# A nanobody against a bacterial ParE-like toxin domain

The starting design was a nanobody directed at a bacterial ParE-like toxin domain-containing protein. Structures and effects on binding described here were inferred by computation, and none was observed experimentally.

Target sequence: MKLVFTEKFKKDYKKLSPAIQRQTDKKLKFFAEKPFHTSFRIKKMQSKVGIYEASINMQYRFLFQIDGSTCILLRIGKHNILEK

Starting nanobody: QVQLVESGGGLVQAGGSLRLSCAASGRNFSKYAMGWFRQAPGKEREFVAAITAIVGVTYYADSVKGRFTISRDNAKNTVYLQMNSLKPEDTAVYYCAAARRTSTNLRLPEVYDYWGQGTQVTVSS

The two are predicted to dock like this:
Amino acid sequence: MKLVFTEKFKKDYKKLSPAIQRQTDKKLKFFAEKPFHTSFRIKKMQSKVGIYEASINMQYRFLFQIDGSTCILLRIGKHNILEK
Amino acid sequence: QVQLVESGGGLVQAGGSLRLSCAASGRNFSKYAMGWFRQAPGKEREFVAAITAIVGVTYYADSVKGRFTISRDNAKNTVYLQMNSLKPEDTAVYYCAAARRTSTNLRLPEVYDYWGQGTQVTVSS
């Protein structure tokens, strides 16, 4: 699966600590290979049509959408912050 | 292990443009953060720009913001530095560098594991 990152995602990523950035990189590599692996705990966002949430760890999530064979990464952050 | 080869340097008039390329050989180019540094005679090596591995977040030295653009093409194992509105003070040897750890302070030369040989950029007035 091809990953494409929005400017909002890149801005969110810049704010993350180095440790969370490293975890994010590892998870995104794995996500590109096996995007629906159970460890991502993928959920459909009820408030936003066609947007999904996946887990980095217990506290951090990323939002994405699928466009054909491309995965568009929209946001990353703590779960409660992304709900706002 | 990665080998890095810069190209695209040369002589250009002030206000002109150059595009530097850095070709990486070896495995897993897409896993490395990439950086450009430069060194003028008698000066310390200075950070120019960096791009993270997976997400592709970019960082720039203040002296080049708005004029230089770093980009990468993982299919071609290449990182680029587009340099516009060049000034005589941009004259330096430009080095490409690769870091295995992308989520570190990429402005610091000591975090980079592999270095190219450099390419000369000369900006005449």

Numbering runs sequentially along each chain, without an antibody scheme. The nanobody sat on a mostly helical surface. In CDR2, Val55 lay against the target's Phe5, a strand residue, and its Phe9 and Tyr13. Ile54 met target Asp25 and Leu28, while Val57 covered target Lys10, Tyr13 and Lys14. That last lysine also rested against the binder's Tyr59 and made a backbone hydrogen bond with its Thr58.

In CDR3, Ser103 lay along target Pro18, Gln21 and Arg22, with a backbone hydrogen bond to the arginine. The binder's Arg101 put a second positive charge near Arg22.

## Trial 1: Val55 to Ile, Tyr59 to Pro, Ser103 to Met

The predicted effect of these three edits was strongly negative. No reliable placement emerged, so the new contacts are unknown. Isoleucine and methionine added bulk at occupied sites, and proline removed the ring beside target Lys14 while restricting the backbone. Any could have been responsible.

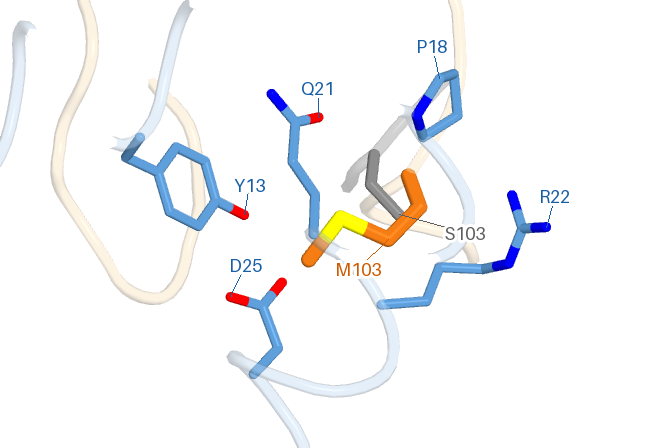
Ser103 to Met, laid onto the earlier pose, with the old side chain gray, the new one orange, and target Tyr13, Pro18, Gln21, Arg22 and Asp25 blue. Only one of the repeated predictions is pictured each time, with dashes for its possible hydrogen bonds; the text counts only contacts that most of the models share.

## Trial 2: Val55 to Tyr, Arg101 to Met

This pair was far inferior to the starting design by the score, and its position on the target was uncertain. Methionine removed the like charge near target Arg22, but tyrosine may have been too large for valine's place among the target's aromatic rings.

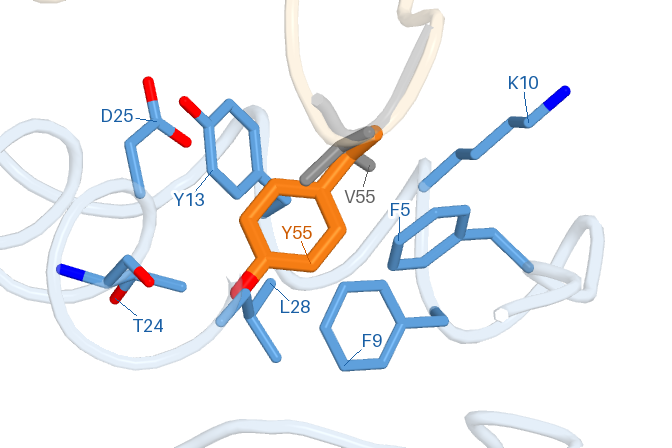
Val55 to Tyr, laid onto the earlier pose, with target residues including Phe5, Phe9 and Tyr13.

## Trial 3: Thr104 to Gly

Glycine at 104 had a positive predicted effect and was carried forward. The threonine had made no consistent contact, and glycine only grazed target Gln21. The gains lay nearby: the binder's Thr102 now met and hydrogen-bonded to target Asp25, and Arg101 no longer sat close to target Arg22. In this design Ser103 hydrogen-bonded to target Tyr13 and Asp25. Glycine's backbone freedom probably let CDR3 settle differently.

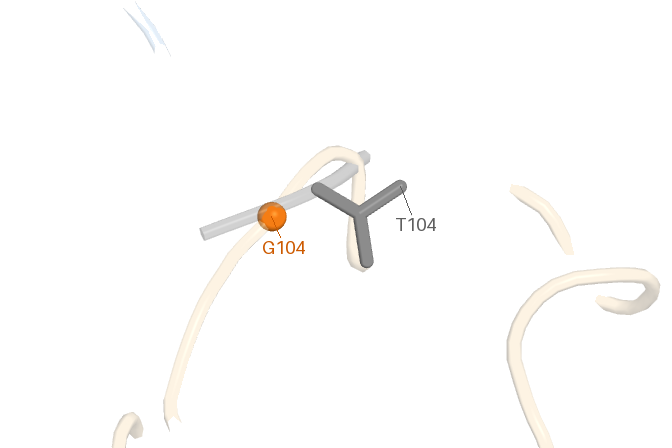
Thr104 to Gly, with no target residue close enough to be drawn.

## Trial 4: Ile54 to Gln, Val57 to Ser, Ser103 to Asn

Together these edits were far inferior to the running best by the score and left no trustworthy pose. Ile54 had lain against target Asp25, Leu28 and Lys29, and Val57 against Lys10, Tyr13 and Lys14. Making both polar may have weakened the packing, while asparagine may have upset the hydrogen bonds at 103.

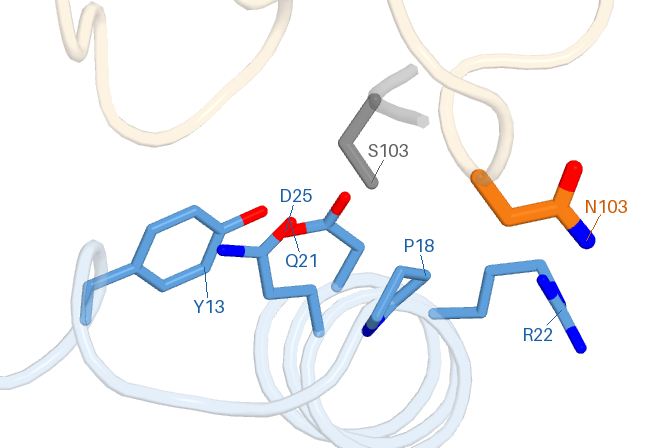
Ser103 to Asn, laid onto the earlier pose, with target Tyr13, Pro18, Gln21, Arg22 and Asp25.

## Trial 5: Val55 to Arg, Val57 to Phe, Ser103 to Tyr

For this trio the predicted effect was sharply negative, and the nanobody could not be placed with confidence. All three edits enlarged small contact residues, so crowding is plausible. Arginine also brought charge to the target's nonpolar Phe5 and Phe9.

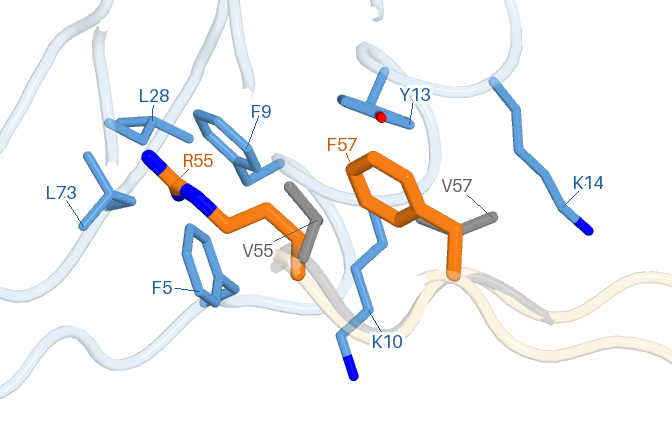
Val55 to Arg and Val57 to Phe, laid onto the earlier pose, with target residues including Phe5, Phe9, Tyr13 and Lys14.

## Trial 6: Ser103 to Thr

Threonine at 103 was inferior to the running best by the score. It lay against target Gln21 and Arg22 but lacked serine's hydrogen bonds to Tyr13 and Asp25. In this version of the loop, the new packing apparently did not repay that loss.

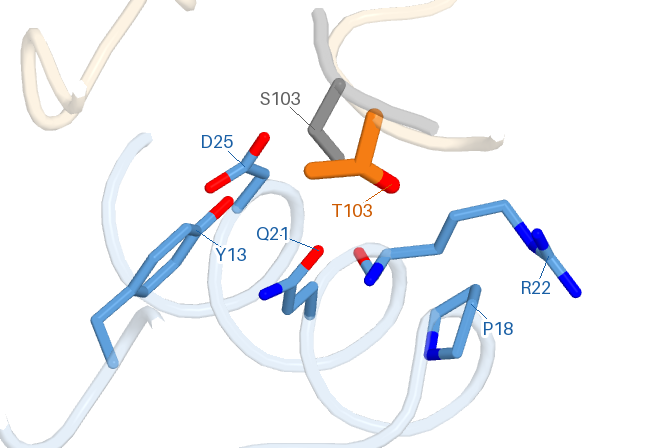
Ser103 to Thr, with target Tyr13, Pro18, Gln21, Arg22 and Asp25.

## Trial 7: Gly56 to Arg, Ser103 to Asp

These two charged replacements had a large negative predicted effect, with no dependable model of the complex. Gly56 had just reached target Lys10, and Ser103 had bonded to target Asp25. Each edit could therefore have set like charges together.

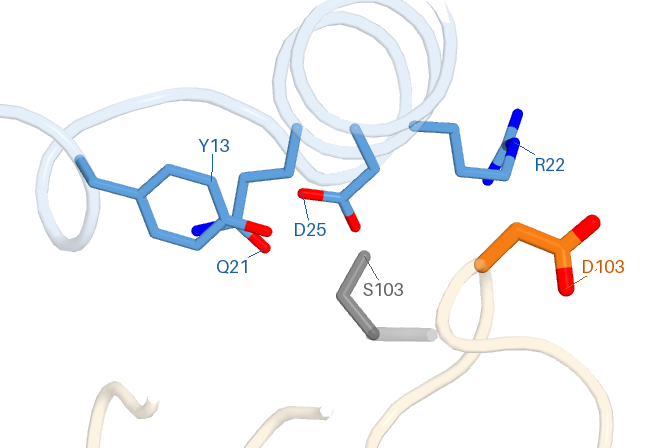
Ser103 to Asp, laid onto the earlier pose, with target Tyr13, Gln21, Arg22 and Asp25.

## Trial 8: Val57 to Ser, Gly104 to Asp

By the score, this combination was greatly inferior, and its pose was unresolved. Serine put a hydroxyl where valine had covered target Tyr13 and two lysines. Aspartate took away the glycine that had helped CDR3. Their effects could not be separated.

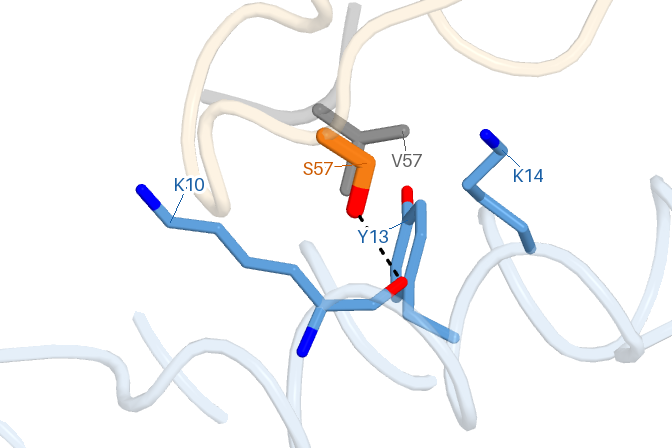
Val57 to Ser, with target Lys10, Tyr13 and Lys14.

## Trial 9: Val57 to Ala, Asn105 to Arg

The predicted effect of this pair was strongly positive, and both edits joined the running best. Alanine kept valine's contacts with target Tyr13 and Lys14 but gave up Lys10. In CDR3, Asn105 had brushed target Pro18, whereas arginine found no lasting partner. These contacts do not explain the gain, and neither edit can be credited alone.

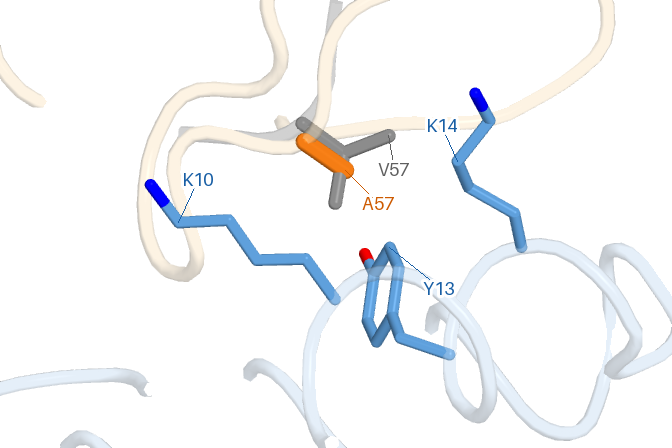
Val57 to Ala, with target Lys10, Tyr13 and Lys14.

## Trial 10: Thr52 to Tyr

Tyrosine at CDR2 position 52 was far inferior by the score. Threonine had only skimmed target Tyr13, while the new ring lay against Tyr13 and Gln21 and hydrogen-bonded to the latter. However, the binder's Ala57 lost Tyr13, Thr102 lost its packing with Asp25, and Ser103 lost its bond to Asp25. The ring seems to have made its contacts by displacing parts of both loops.

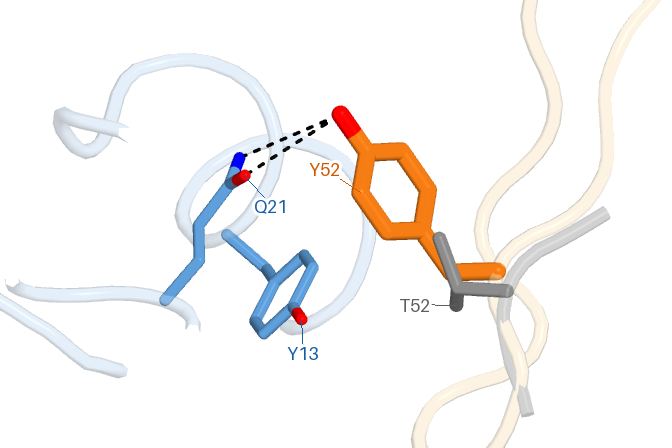
Thr52 to Tyr, with target Tyr13 and Gln21.

## Trial 11: Thr52 to Tyr, Ile54 to Thr

With threonine at 54 accompanying that tyrosine, the predicted effect was again heavily negative, and no credible pose remained. Threonine offered less nonpolar surface to target Leu28, but the tyrosine had already caused a large drop alone.

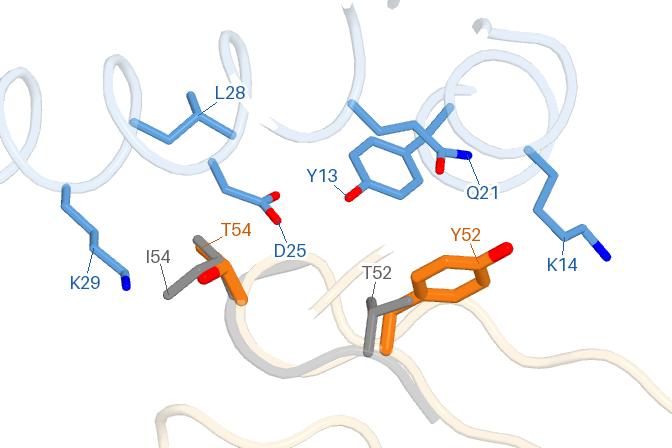
Ile54 to Thr and Thr52 to Tyr, with target Tyr13, Lys14, Gln21, Asp25, Leu28 and Lys29.

## Trial 12: Lys31 to Ser, Ala99 to Ser, Ser103 to Thr

This set was superior to the running best by the score, and all three edits were kept. In CDR1, Lys31 had held no stable contact, while serine lightly touched target Lys29. Position 99 in CDR3 had no regular target partner before or after.

Thr103 again gave up the bonds to target Tyr13 and Asp25 and lay against Gln21 and Arg22. Unlike in trial 6, it also hydrogen-bonded to Gln21. Its value may depend on the surrounding residues, though this trial did not isolate it.

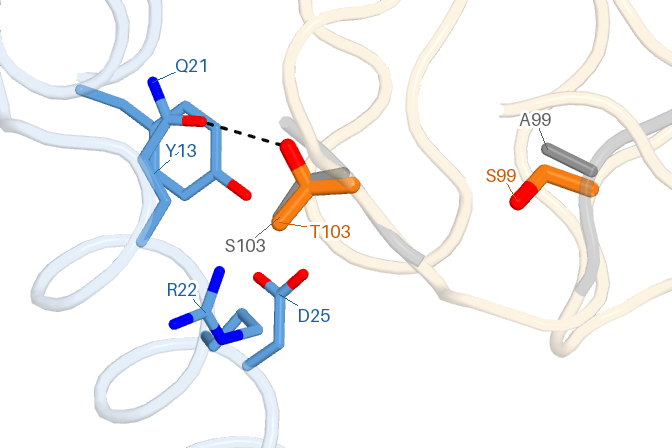
Ser103 to Thr and Ala99 to Ser, with target Tyr13, Gln21, Arg22 and Asp25.

## Trial 13: Thr103 to Ser, Arg105 to Gly

Restoring serine at 103 and placing glycine at 105 had a negative predicted effect. Serine recovered its bonds to target Tyr13 and Asp25 but lost threonine's hold on Gln21 and Arg22. Glycine lacked the faint contact that Arg105 by then made with target Pro18. Either change could have mattered.

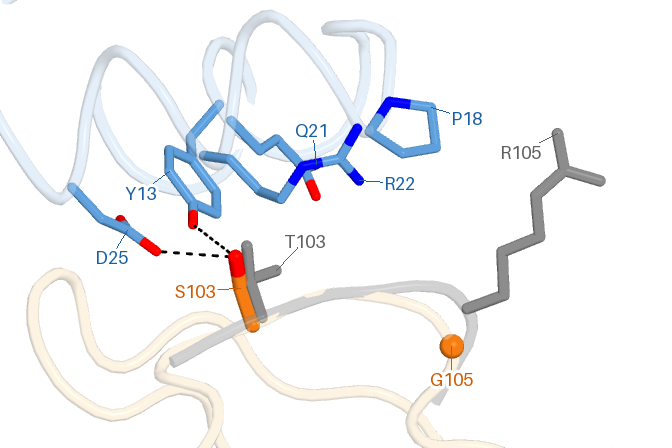
Thr103 to Ser and Arg105 to Gly, with target Tyr13, Pro18, Gln21, Arg22 and Asp25.

## Trial 14: Tyr59 to Phe, Thr103 to Gly

The variant with both edits was much inferior by the score. In the running best, Tyr59 and Thr103 each hydrogen-bonded to target Gln21. Phenylalanine stayed against target Lys14 but had no hydroxyl for that bond, and glycine managed only a glancing contact with target Asp25. Losing both bonds and the packing at 103 probably explains the drop.

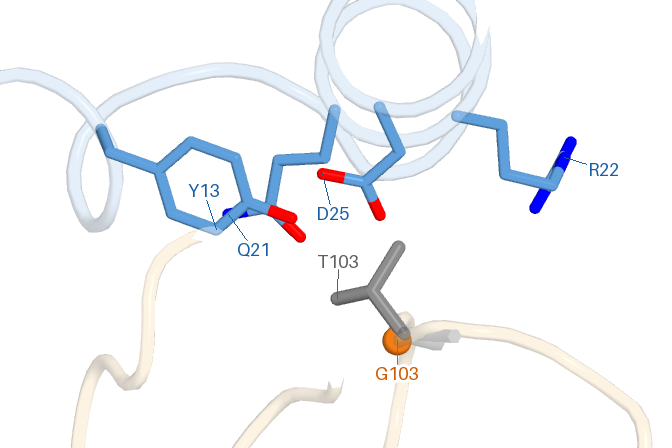
Thr103 to Gly, with target Tyr13, Gln21, Arg22 and Asp25.

## Trial 15: Gly56 to Tyr

A strongly negative predicted effect followed from tyrosine at 56. Both residues made only marginal contact with target Lys10, so the contacts offer no explanation. CDR2 may need a backbone shape that glycine adopts most easily.

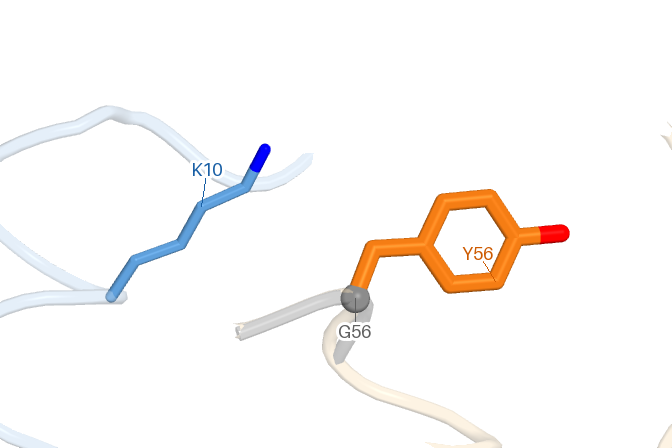
Gly56 to Tyr, with target Lys10.

## Trial 16: Gly56 to Ser, Tyr59 to His

Serine at 56 with histidine at 59 was far inferior to the running best by the score. Serine kept the slight contact with target Lys10. Histidine still lay against target Lys14 but lost the bond to Gln21. That loss, the removal of glycine, or both may have been responsible.

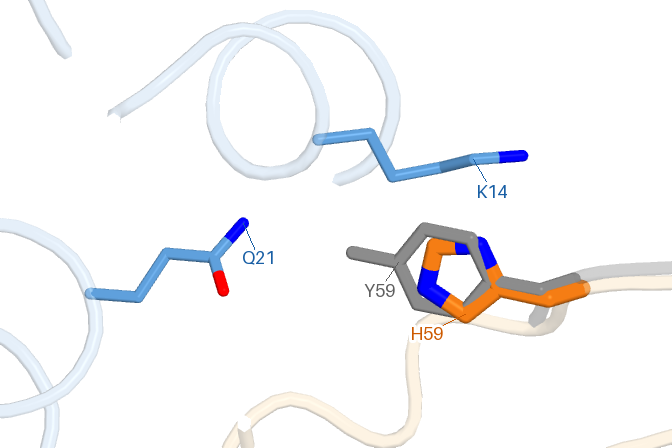
Tyr59 to His, with target Lys14 and Gln21.

## The resulting design

The overall best came from trial 12. It was far superior to the start by the score and had a confidently predicted interface. It carried Lys31 to Ser, Val57 to Ala, Ala99 to Ser, Ser103 to Thr, Thr104 to Gly and Asn105 to Arg.

Final nanobody: QVQLVESGGGLVQAGGSLRLSCAASGRNFSSYAMGWFRQAPGKEREFVAAITAIVGATYYADSVKGRFTISRDNAKNTVYLQMNSLKPEDTAVYYCAASRRTTGRLRLPEVYDYWGQGTQVTVSS

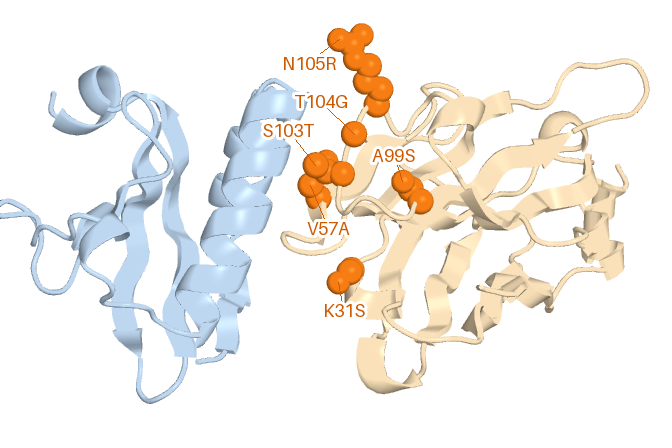
The whole final complex, with the target pale blue, the binder pale orange and side chains that differ from the start as orange spheres.

## What this target wants

The predictions favored compact nonpolar side chains in CDR2: Val55 on target Phe5, Phe9 and Tyr13, Ile54 on Asp25, Leu28 and Lys29, and Ala57 on Tyr13 and Lys14. Replacements at these positions were only tried in combinations, so the individual preferences remain tentative. Binder Thr58 supplied a backbone bond to target Lys14, and Tyr59 offered both a ring for Lys14 and a hydroxyl for Gln21.

In CDR3, the predictions favored small hydroxyl-bearing residues, with Thr102 bonding to target Asp25 and Thr103 to Gln21, followed by glycine at 104. Threonine at 103 appeared useful only in a setting where it made that bond. Arg101 was again close to target Arg22 in the final model, and its replacement was never tested alone.

The clearest edits to avoid were tyrosine at binder positions 52 and 56. Combinations that enlarged 55, made 54 or 57 polar, put more than threonine's bulk at 103, or removed the Tyr59 hydroxyl were also disfavored by the predictions.